# Side-chain substitutions in a nanobody against a polyhydroxyalkanoic acid system protein

## The starting design

The starting design is a 124-residue nanobody (VHH) modelled against a polyhydroxyalkanoic acid system family protein from Gammaproteobacteria, possibly one domain of it. All structures and outcomes here are computed predictions, with no experiment to confirm them.

Target sequence: MSRIYIQRDHDLDAKTLQQRAENLASQLRSEFGGDYRWEGNTVHYHYSGGIDARLTLQKDDILVDVKLGVLMLMAKKPLERKIHKYLDKHLA

Starting nanobody: QVQLVESGGGMVQPGGSLRLSCAASGFTFRKAHLSWVRRAPGKGPEWVSTILPFMGVTSYADSVKGRFTISRDNAKNTLYLQMNSLKPEDTALYYCTATESIGGYPGGKAYRYWGQGTQVTVSS

Folding the sequences together gives this model.
């Protein structure tokens, strides 16, 4: 199964990071649908059109793991660029 | 019943522009993966462009990058292809295609639904 994996450093405290991750997931749900939930320090976002994403918050970085459905593979590179843009906006 | 109806084709000189439209009904348009596929005379189908229902993501075949722009209007259930700087090799029958995501099941073909096509002819 095709995946996008991103590791990004951050200089945010845990409370700020958690709030920004929540804002990102909430915006995705509002703009595109799907749903999200927290499991410990990880937010899971699911979009039935072929996105299963996990954003794991760690002390000094974040880990983003996105599993792609078959139809999303036709646009993997531009999708990855958009994902980086959203991360820049919310977690920079 | 699903319907995809292409329009906007025609004859144009090299360097010209055309805008194709595809009116859709019978499925949840905003959730659909939408594509343009073309078939040149004597050739098999060639993928042109895809627009995802997620994050506004678009993708293009190398042969059309920088010249063609795919877009969708979810309020009007319409897919578009703006074609600029047209070349004789762009001459083809252009098809609108769609497939809906199906929750959790593998079985989405990239091109489940097809229109009848609209002819684009680029010639002097």
């Amino acid at each position: 199964m095709s995946r996008i994996y991103i590791q990004r450093d951050h200089d945010l405290d845990a409370k700020t990071l958690q709030q920004r991750a929540e804002n990102l997931a909430s915006q995705l749900r509002s703009e595109f649908g799907g749903d999200y939930r927290w499991e410990g320090n990880t937010v899971h976002y699911h979009y039935s059109g072929g996105i299963d994403a996990r954003l794991t918050l760690q002390k000094d970085d974040i880990l983003v793991d996105v599993k792609l459905g078959v139809l999303m593979l036709m646009a993997k590179k531009p999708l990855e660029r958009k994902i980086h843009k959203y991360l820049d906006k919310h977690l920079a | 019943q699903v319907q995809l109806v292409e329009s906007g084709g025609g004859m144009v000189q090299p360097g010209g522009s055309l805008r194709l439209s595809c009116a859709a009904s019978g499925f949840t348009f905003r959730k659909a993966h939408l594509s343009w596929v073309r078939r040149a005379p004597g050739k098999g189908p060639e993928w042109v462009s895809t627009i995802l229902p997620f994050m506004g993501v678009t993708s293009y075949a190398d042969s059309v990058k920088g010249r063609f722009t795919i877009s969708r209007d979810n309020a009007k259930n319409t897919l578009y292809l703006q074609m600029n700087s047209l070349k004789p090799e762009d001459t083809a029958l252009y098809y609108c295609t769609a497939t809906e995501s199906i929750g959790g099941y593998p079985g989405g073909k990239a091109y489940r639904y097809w229109g009848q096509g609209t002819q684009v002819t680029v010639s002097s």

Numbering is sequential along each chain and follows no antibody scheme.

The binder's CDR2 loop lies against a largely hydrophobic surface. Its Phe54 sits between target helices and strands, while its Leu52, Met55, Val57 and Ser59 meet the helical side. Binder His33 in CDR1 and Thr99 in CDR3 touch target Leu71, binder Ser101 touches target Gly49, and framework Trp47 rests on target Met74.

Each variant is built on and compared with the parent sequence, meaning the best design so far.

## F54W

Binder Phe54, here replaced by tryptophan, sits among target Phe32, Tyr45, Tyr47, Ile51 and Leu79. Where F54W is made, predicted affinity slips. No reliable pose emerges, but the double ring may be too large for this aromatic pocket.

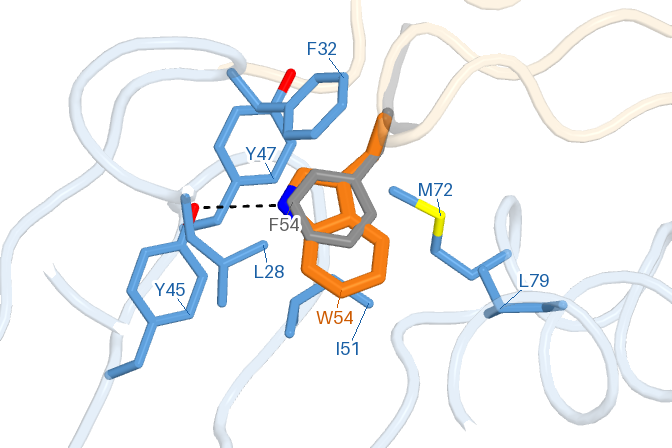
F54W, with the old side chain gray, the new one orange and target residues, including Phe32, Tyr45 and Tyr47, blue. In every panel, a dashed line is a polar contact in that particular model; some don't hold up in repeat predictions, and the text doesn't count them.

## V57P

Binder Val57 lies against target Pro78, Leu79 and Lys82. Carrying V57P, the binder is expected to attach far less firmly. Its placement is uncertain. Proline removes a backbone NH and restricts the chain, which could distort CDR2.

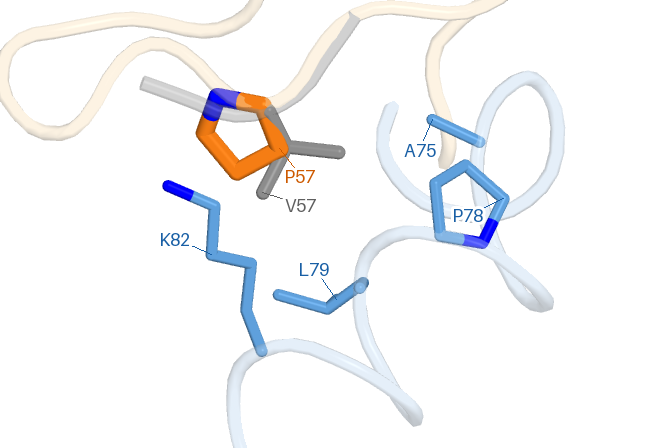
V57P laid onto the parent's pose, near target Pro78, Leu79 and Lys82.

## F54L

Leucine replaces the binder ring that touches target Phe32, Tyr45 and Tyr47. Relative to the parent sequence, F54L is predicted to strongly disfavor complex formation. There is no dependable pose to inspect. Leucine is hydrophobic too, so the pocket may need the breadth of a flat ring.

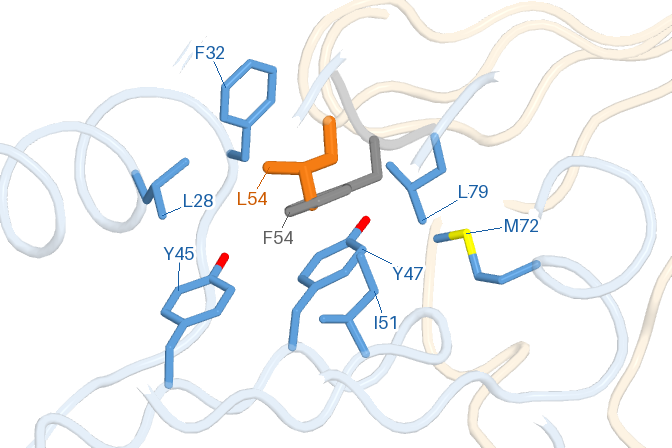
F54L among target Phe32, Tyr45, Tyr47 and Ile51.

## T50Y+V57Y

Binder Thr50 grazes target Met74, and binder Val57 meets target Pro78, Leu79 and Lys82. In the model, the T50Y+V57Y form performs far worse than the parent sequence and has no well-defined placement. Crowding is plausible, though neither tyrosine can be blamed individually.

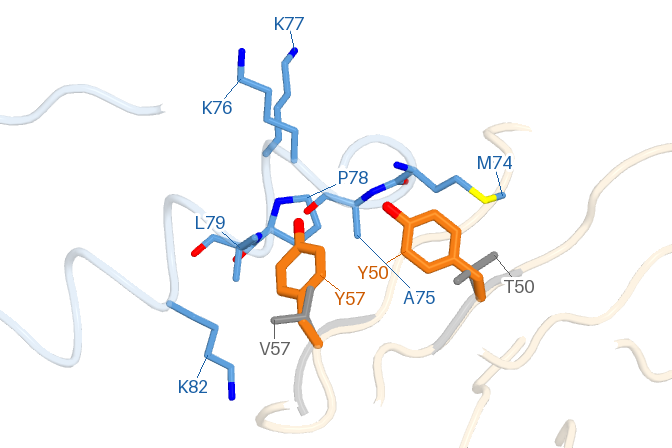
T50Y+V57Y laid onto the parent's pose, near target Met74, Pro78 and Lys82.

## A110E

Binder Ala110, in CDR3, only brushes target Leu71 and Met74. With A110E, computed binding comes out stronger than for the parent sequence, and the substitution is carried forward.

Glu110 rests against target Leu71. Binder Tyr105 also gains contact with target Ser48, including a hydrogen bond between their backbones. No salt bridge appears, so the benefit may come from the longer side chain and a better-seated CDR3.

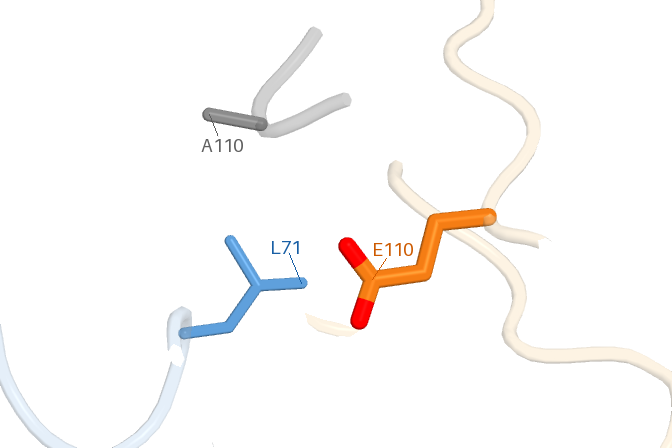
A110E beside target Leu71, with the old binder laid onto the new pose.

## H33V+Y105F

Binder His33 touches target Leu71. Binder Tyr105 lies over target Ser48, Gly50, Ile51, Leu68 and Gly69, with backbone hydrogen bonds to His46 and Ser48. In silico, the H33V+Y105F variant's affinity improves greatly over the parent sequence, and both substitutions are kept.

Val33 touches target Met74 as well as Leu71. Phe105 retains the tyrosine's contacts and adds target Met1, Asp52 and Lys67. Binder Pro53 now meets target Met72, and binder Ser101 reaches target Leu71, which binder Glu110 leaves. Both substitutions remove polar groups that can be costly to bury, a plausible benefit whose credit cannot be divided between them.

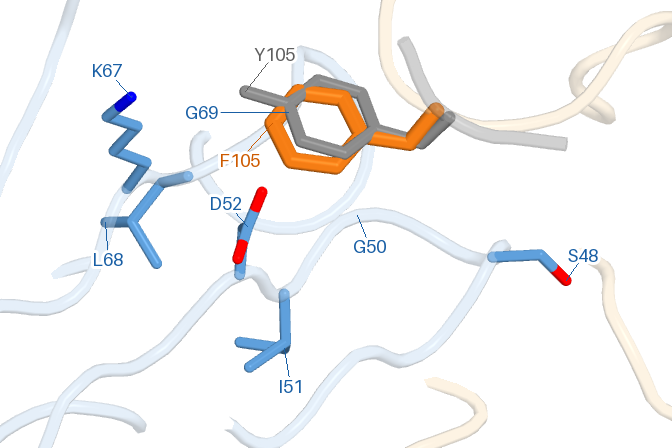
Y105F near target Ser48, Ile51, Asp52, Lys67 and Leu68.

## P53S+F105I

Binder Pro53 touches target Met72, while binder Phe105 covers the patch around target Gly50 and Gly69. Where P53S+F105I is made, predicted affinity drops sharply.

Ser53 hydrogen-bonds to target Tyr47 and binder Leu52 gains target Leu79, but Ile105 holds no consistent contact. Losing the ring's packing and the backbone bonds probably outweighs those gains, although removing proline may also loosen CDR2.

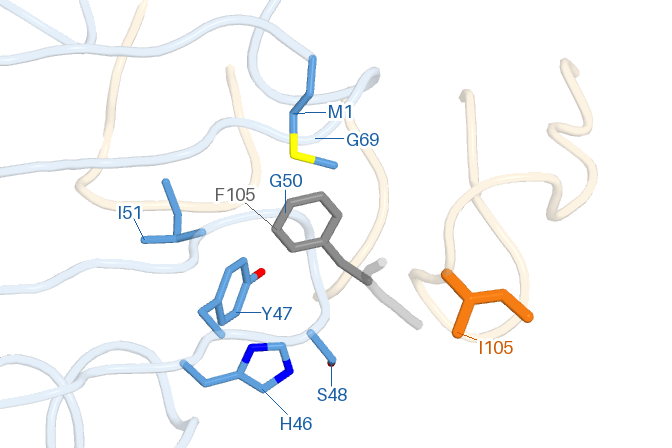
F105I near target His46, Ser48, Gly50 and Gly69.

## L52Y

Binder Leu52 rests on target Met72 and Ala75. Carrying L52Y, the binder is expected to attach much less firmly.

Tyr52 keeps both partners, but its surroundings shift. Binder Val33, Pro53 and Val57 lose target Met74, Met72 and Lys82, respectively, while binder Met55 gains target Leu79 and binder Glu110 regains target Leu71. The larger ring seems to disturb its neighbors' fit.

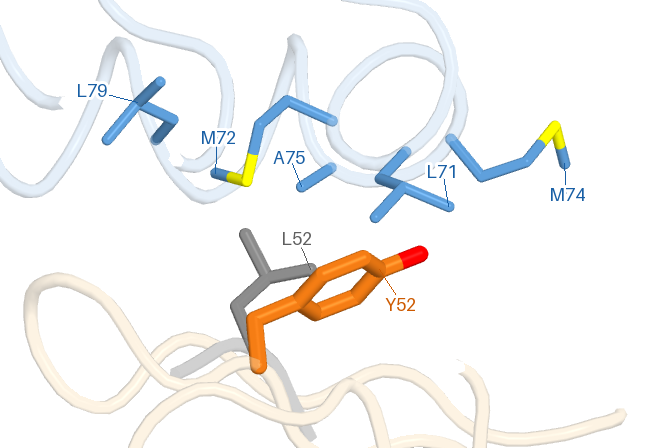
L52Y beside target Met72, Met74 and Ala75.

## F54V+S101Y

Binder Phe54 occupies its pocket, which now includes target Met72, and binder Ser101 touches target Leu71. Relative to the parent sequence, F54V+S101Y is predicted to heavily disfavor complex formation. The pose is unresolved. Valine may underfill the pocket, consistent with F54L, but the tyrosine could also contribute.

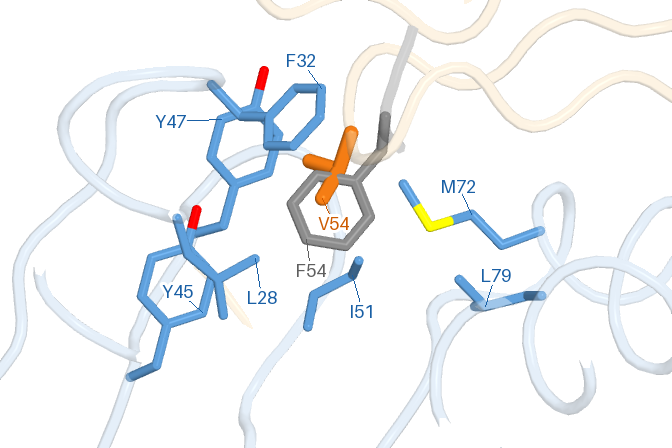
F54V among target Phe32, Tyr45, Tyr47 and Met72.

## V33W+F54Y

Binder Val33 contacts target Leu71 and Met74, and binder Phe54 faces target Phe32, Tyr45 and Tyr47. The modelled V33W+F54Y form performs far worse than the parent sequence, with no trustworthy placement. Bulk at position 33, a buried hydroxyl at 54, or both could be responsible.

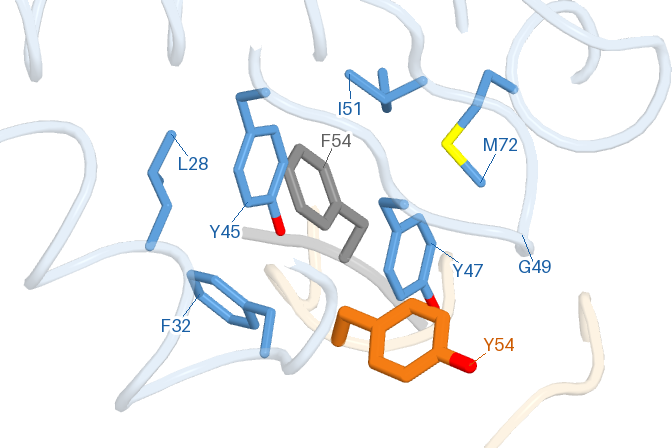
F54Y laid onto the parent's pose, near target Phe32, Tyr45 and Tyr47.

## T99I

Binder Thr99 touches target Leu71. With T99I, computed binding comes out about equal to that of the parent sequence, so threonine stays. Ile99 reaches target Met74 as well as Leu71, showing that an added hydrophobic contact need not improve a design.

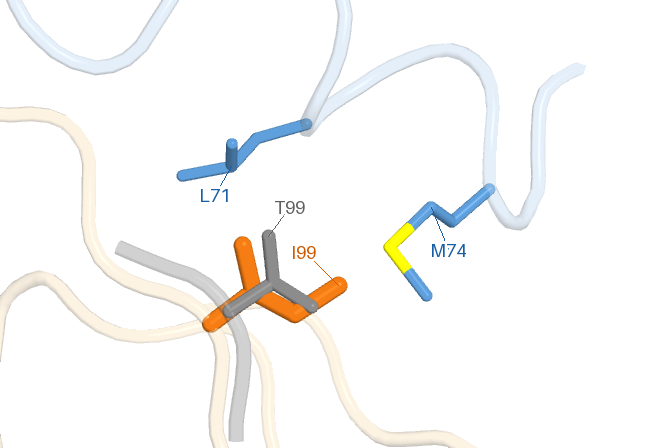
T99I beside target Leu71 and Met74.

## S101N

Binder Ser101 also lies against target Leu71. In silico, the S101N variant's affinity is on par with the parent sequence, and serine is retained. Asn101 makes the same contact, suggesting that either small polar residue serves here.

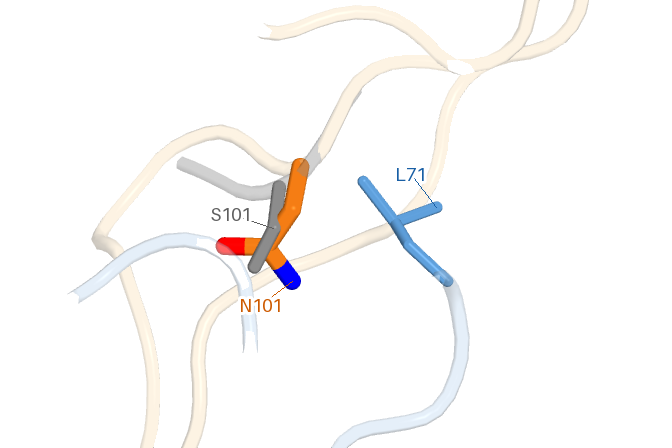
S101N beside target Leu71.

## M55F

Binder Met55 reaches among the target's helical residues Leu28, Phe32, Lys82, Ile83 and Tyr86. Where M55F is made, predicted affinity falls steeply. No convincing pose results. A rigid ring may be unable to follow the path of methionine's flexible chain.

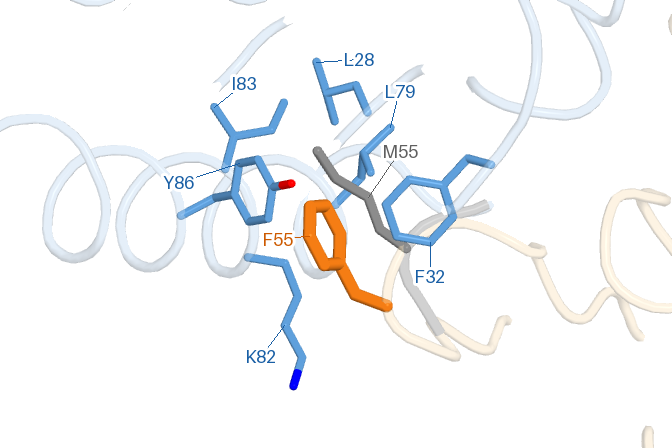
M55F near target Leu28, Phe32, Ile83 and Tyr86.

## M55V

Valine now replaces binder Met55 between the same target helices. Carrying M55V, the binder is expected to attach far less firmly, and its position is uncertain. Short, branched valine probably lacks the reach. Together with M55F, this suggests that hydrophobicity alone is insufficient.

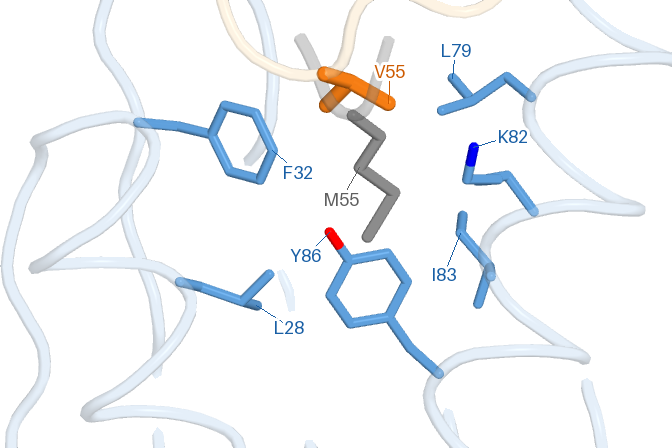
M55V laid onto the parent's pose, near target Phe32, Lys82 and Tyr86.

## V57W+F105M

Binder Val57 meets target Pro78, Leu79 and Lys82, while binder Phe105 spans the patch around target Ile51 and Leu68. Relative to the parent sequence, V57W+F105M is predicted to strongly disfavor complex formation. The new contacts cannot be assigned. Tryptophan may crowd the helix, and methionine may cover the patch less well than a ring.

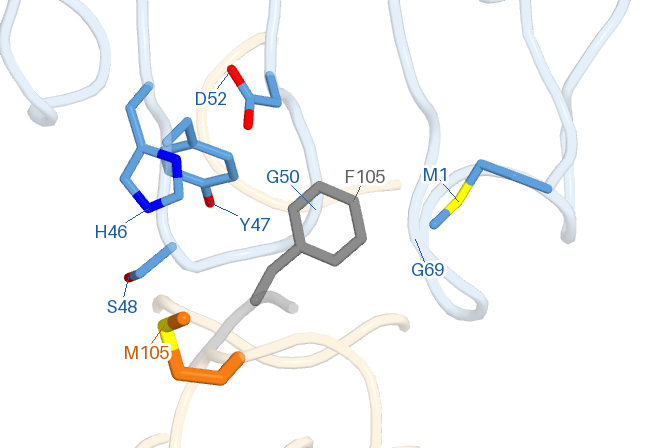
F105M laid onto the parent's pose, near target His46, Ser48 and Gly50.

## F54L with A110E+H33V+Y105F

In this parent, binder Phe54 touches target Phe32, Tyr45, Tyr47, Ile51, Met72 and Leu79. The F54L form is predicted to perform far worse than the parent sequence, again without a dependable pose. Gains elsewhere apparently cannot make up for the missing ring.

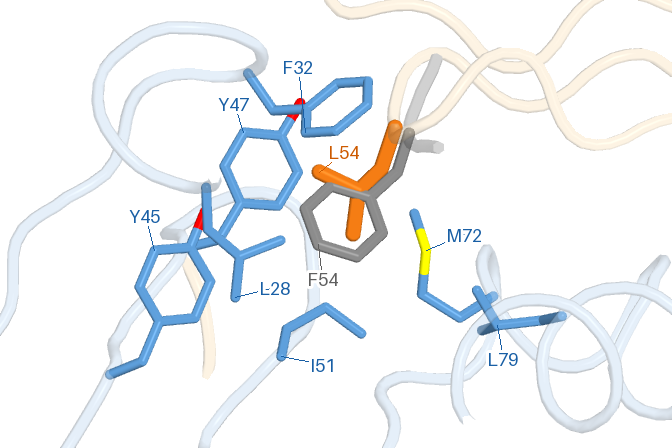
F54L among target Phe32, Tyr47, Met72 and Leu79.

## K31M

Binder Lys31, in CDR1, makes only glancing contact with target Ser48 and Leu71. With K31M, computed binding comes out stronger than for the parent sequence, and the substitution is carried forward.

Met31 lies against target Tyr47, which also borders binder Phe54. An uncharged, sulfur-containing chain probably suits this aromatic surface better than lysine, whose charged tip prefers water.

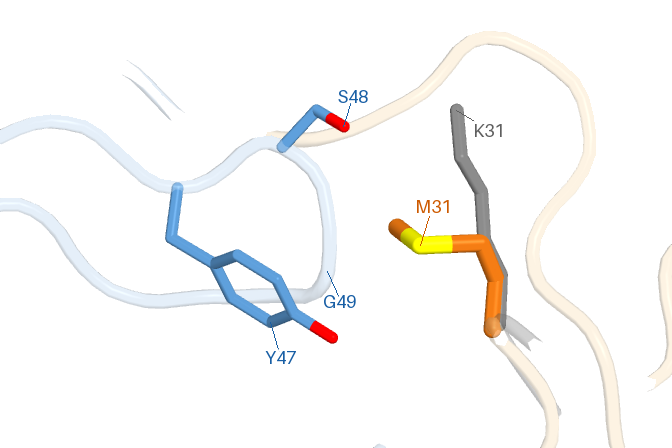
K31M near target Tyr47, Ser48 and Gly49.

## V57I

Binder Val57, against target Pro78, Leu79 and Lys82, grows by one carbon. In silico, the V57I variant's affinity declines greatly relative to the parent sequence.

Ile57 keeps the same partners, so its own contacts do not explain the result. However, binder Val33, Met55 and Phe105 lose packing with target Met74, Ile83 and Ser48, respectively. The extra bulk may shift the whole binder.

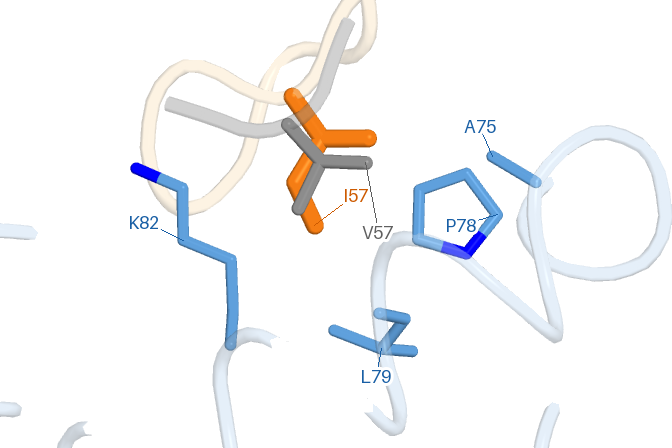
V57I beside target Pro78, Leu79 and Lys82.

## M55F with K31M

In this parent, binder Met55 touches target Phe32, Lys82, Ile83 and Tyr86, and its backbone hydrogen-bonds to Lys82. Where M55F is made, predicted affinity again drops sharply. No reliable placement emerges, consistent with a site that prefers a slender chain.

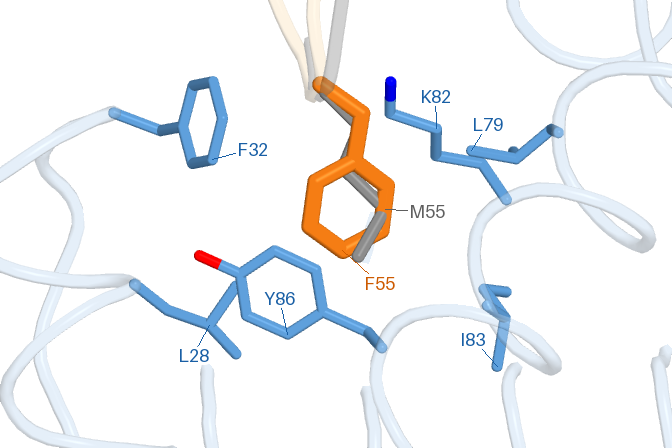
M55F near target Phe32, Lys82, Ile83 and Tyr86.

## The final design

The best design carries K31M+H33V+Y105F+A110E and is predicted to bind far better than the start. Its interface is modelled with confidence, and binder Glu110 now rests against target Val70.

Final nanobody: QVQLVESGGGMVQPGGSLRLSCAASGFTFRMAVLSWVRRAPGKGPEWVSTILPFMGVTSYADSVKGRFTISRDNAKNTLYLQMNSLKPEDTALYYCTATESIGGFPGGKEYRYWGQGTQVTVSS

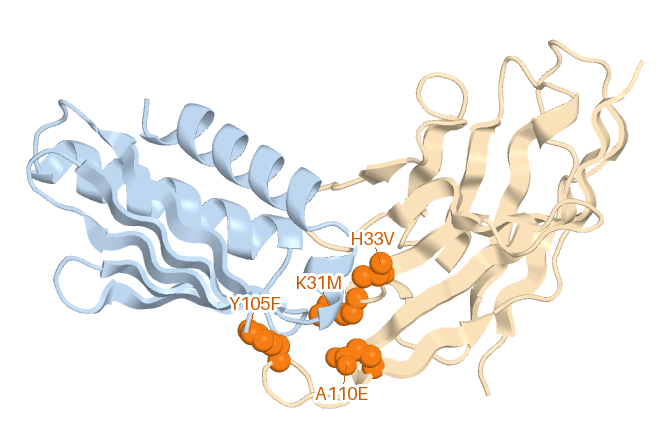
The final complex, with the target pale blue, the binder pale orange and side chains that differ from the start as orange spheres.

## What this target wants from a binder

The predictions favor a closely fitted, hydrophobic CDR2. Binder Phe54 supplies a plain aromatic ring to the pocket around target Phe32, Tyr45 and Tyr47. Binder Met55 extends a flexible chain between the helices, Val57 offers a compact side chain to the helix at target Pro78, and binder Leu52 covers target Met72 and Ala75.

Around this core, they favor binder Met31 against target Tyr47, Glu110 in CDR3, and the pair Val33 and Phe105. The valine meets target Leu71 and Met74, while the phenylalanine covers the patch around target Gly50 and bonds through its backbone to target His46 and Ser48. Binder positions 99 and 101 tolerate the modest substitutions tried.

The predictions argue against enlarging binder residues 52 or 57, putting proline at 57, resizing the ring at 54, or placing a ring or short branched chain at 55. Replacing Phe105 also looks risky, though it is tested only in pairs. Within the CDR2 core, shape appears to matter as much as hydrophobicity, down to a single added carbon.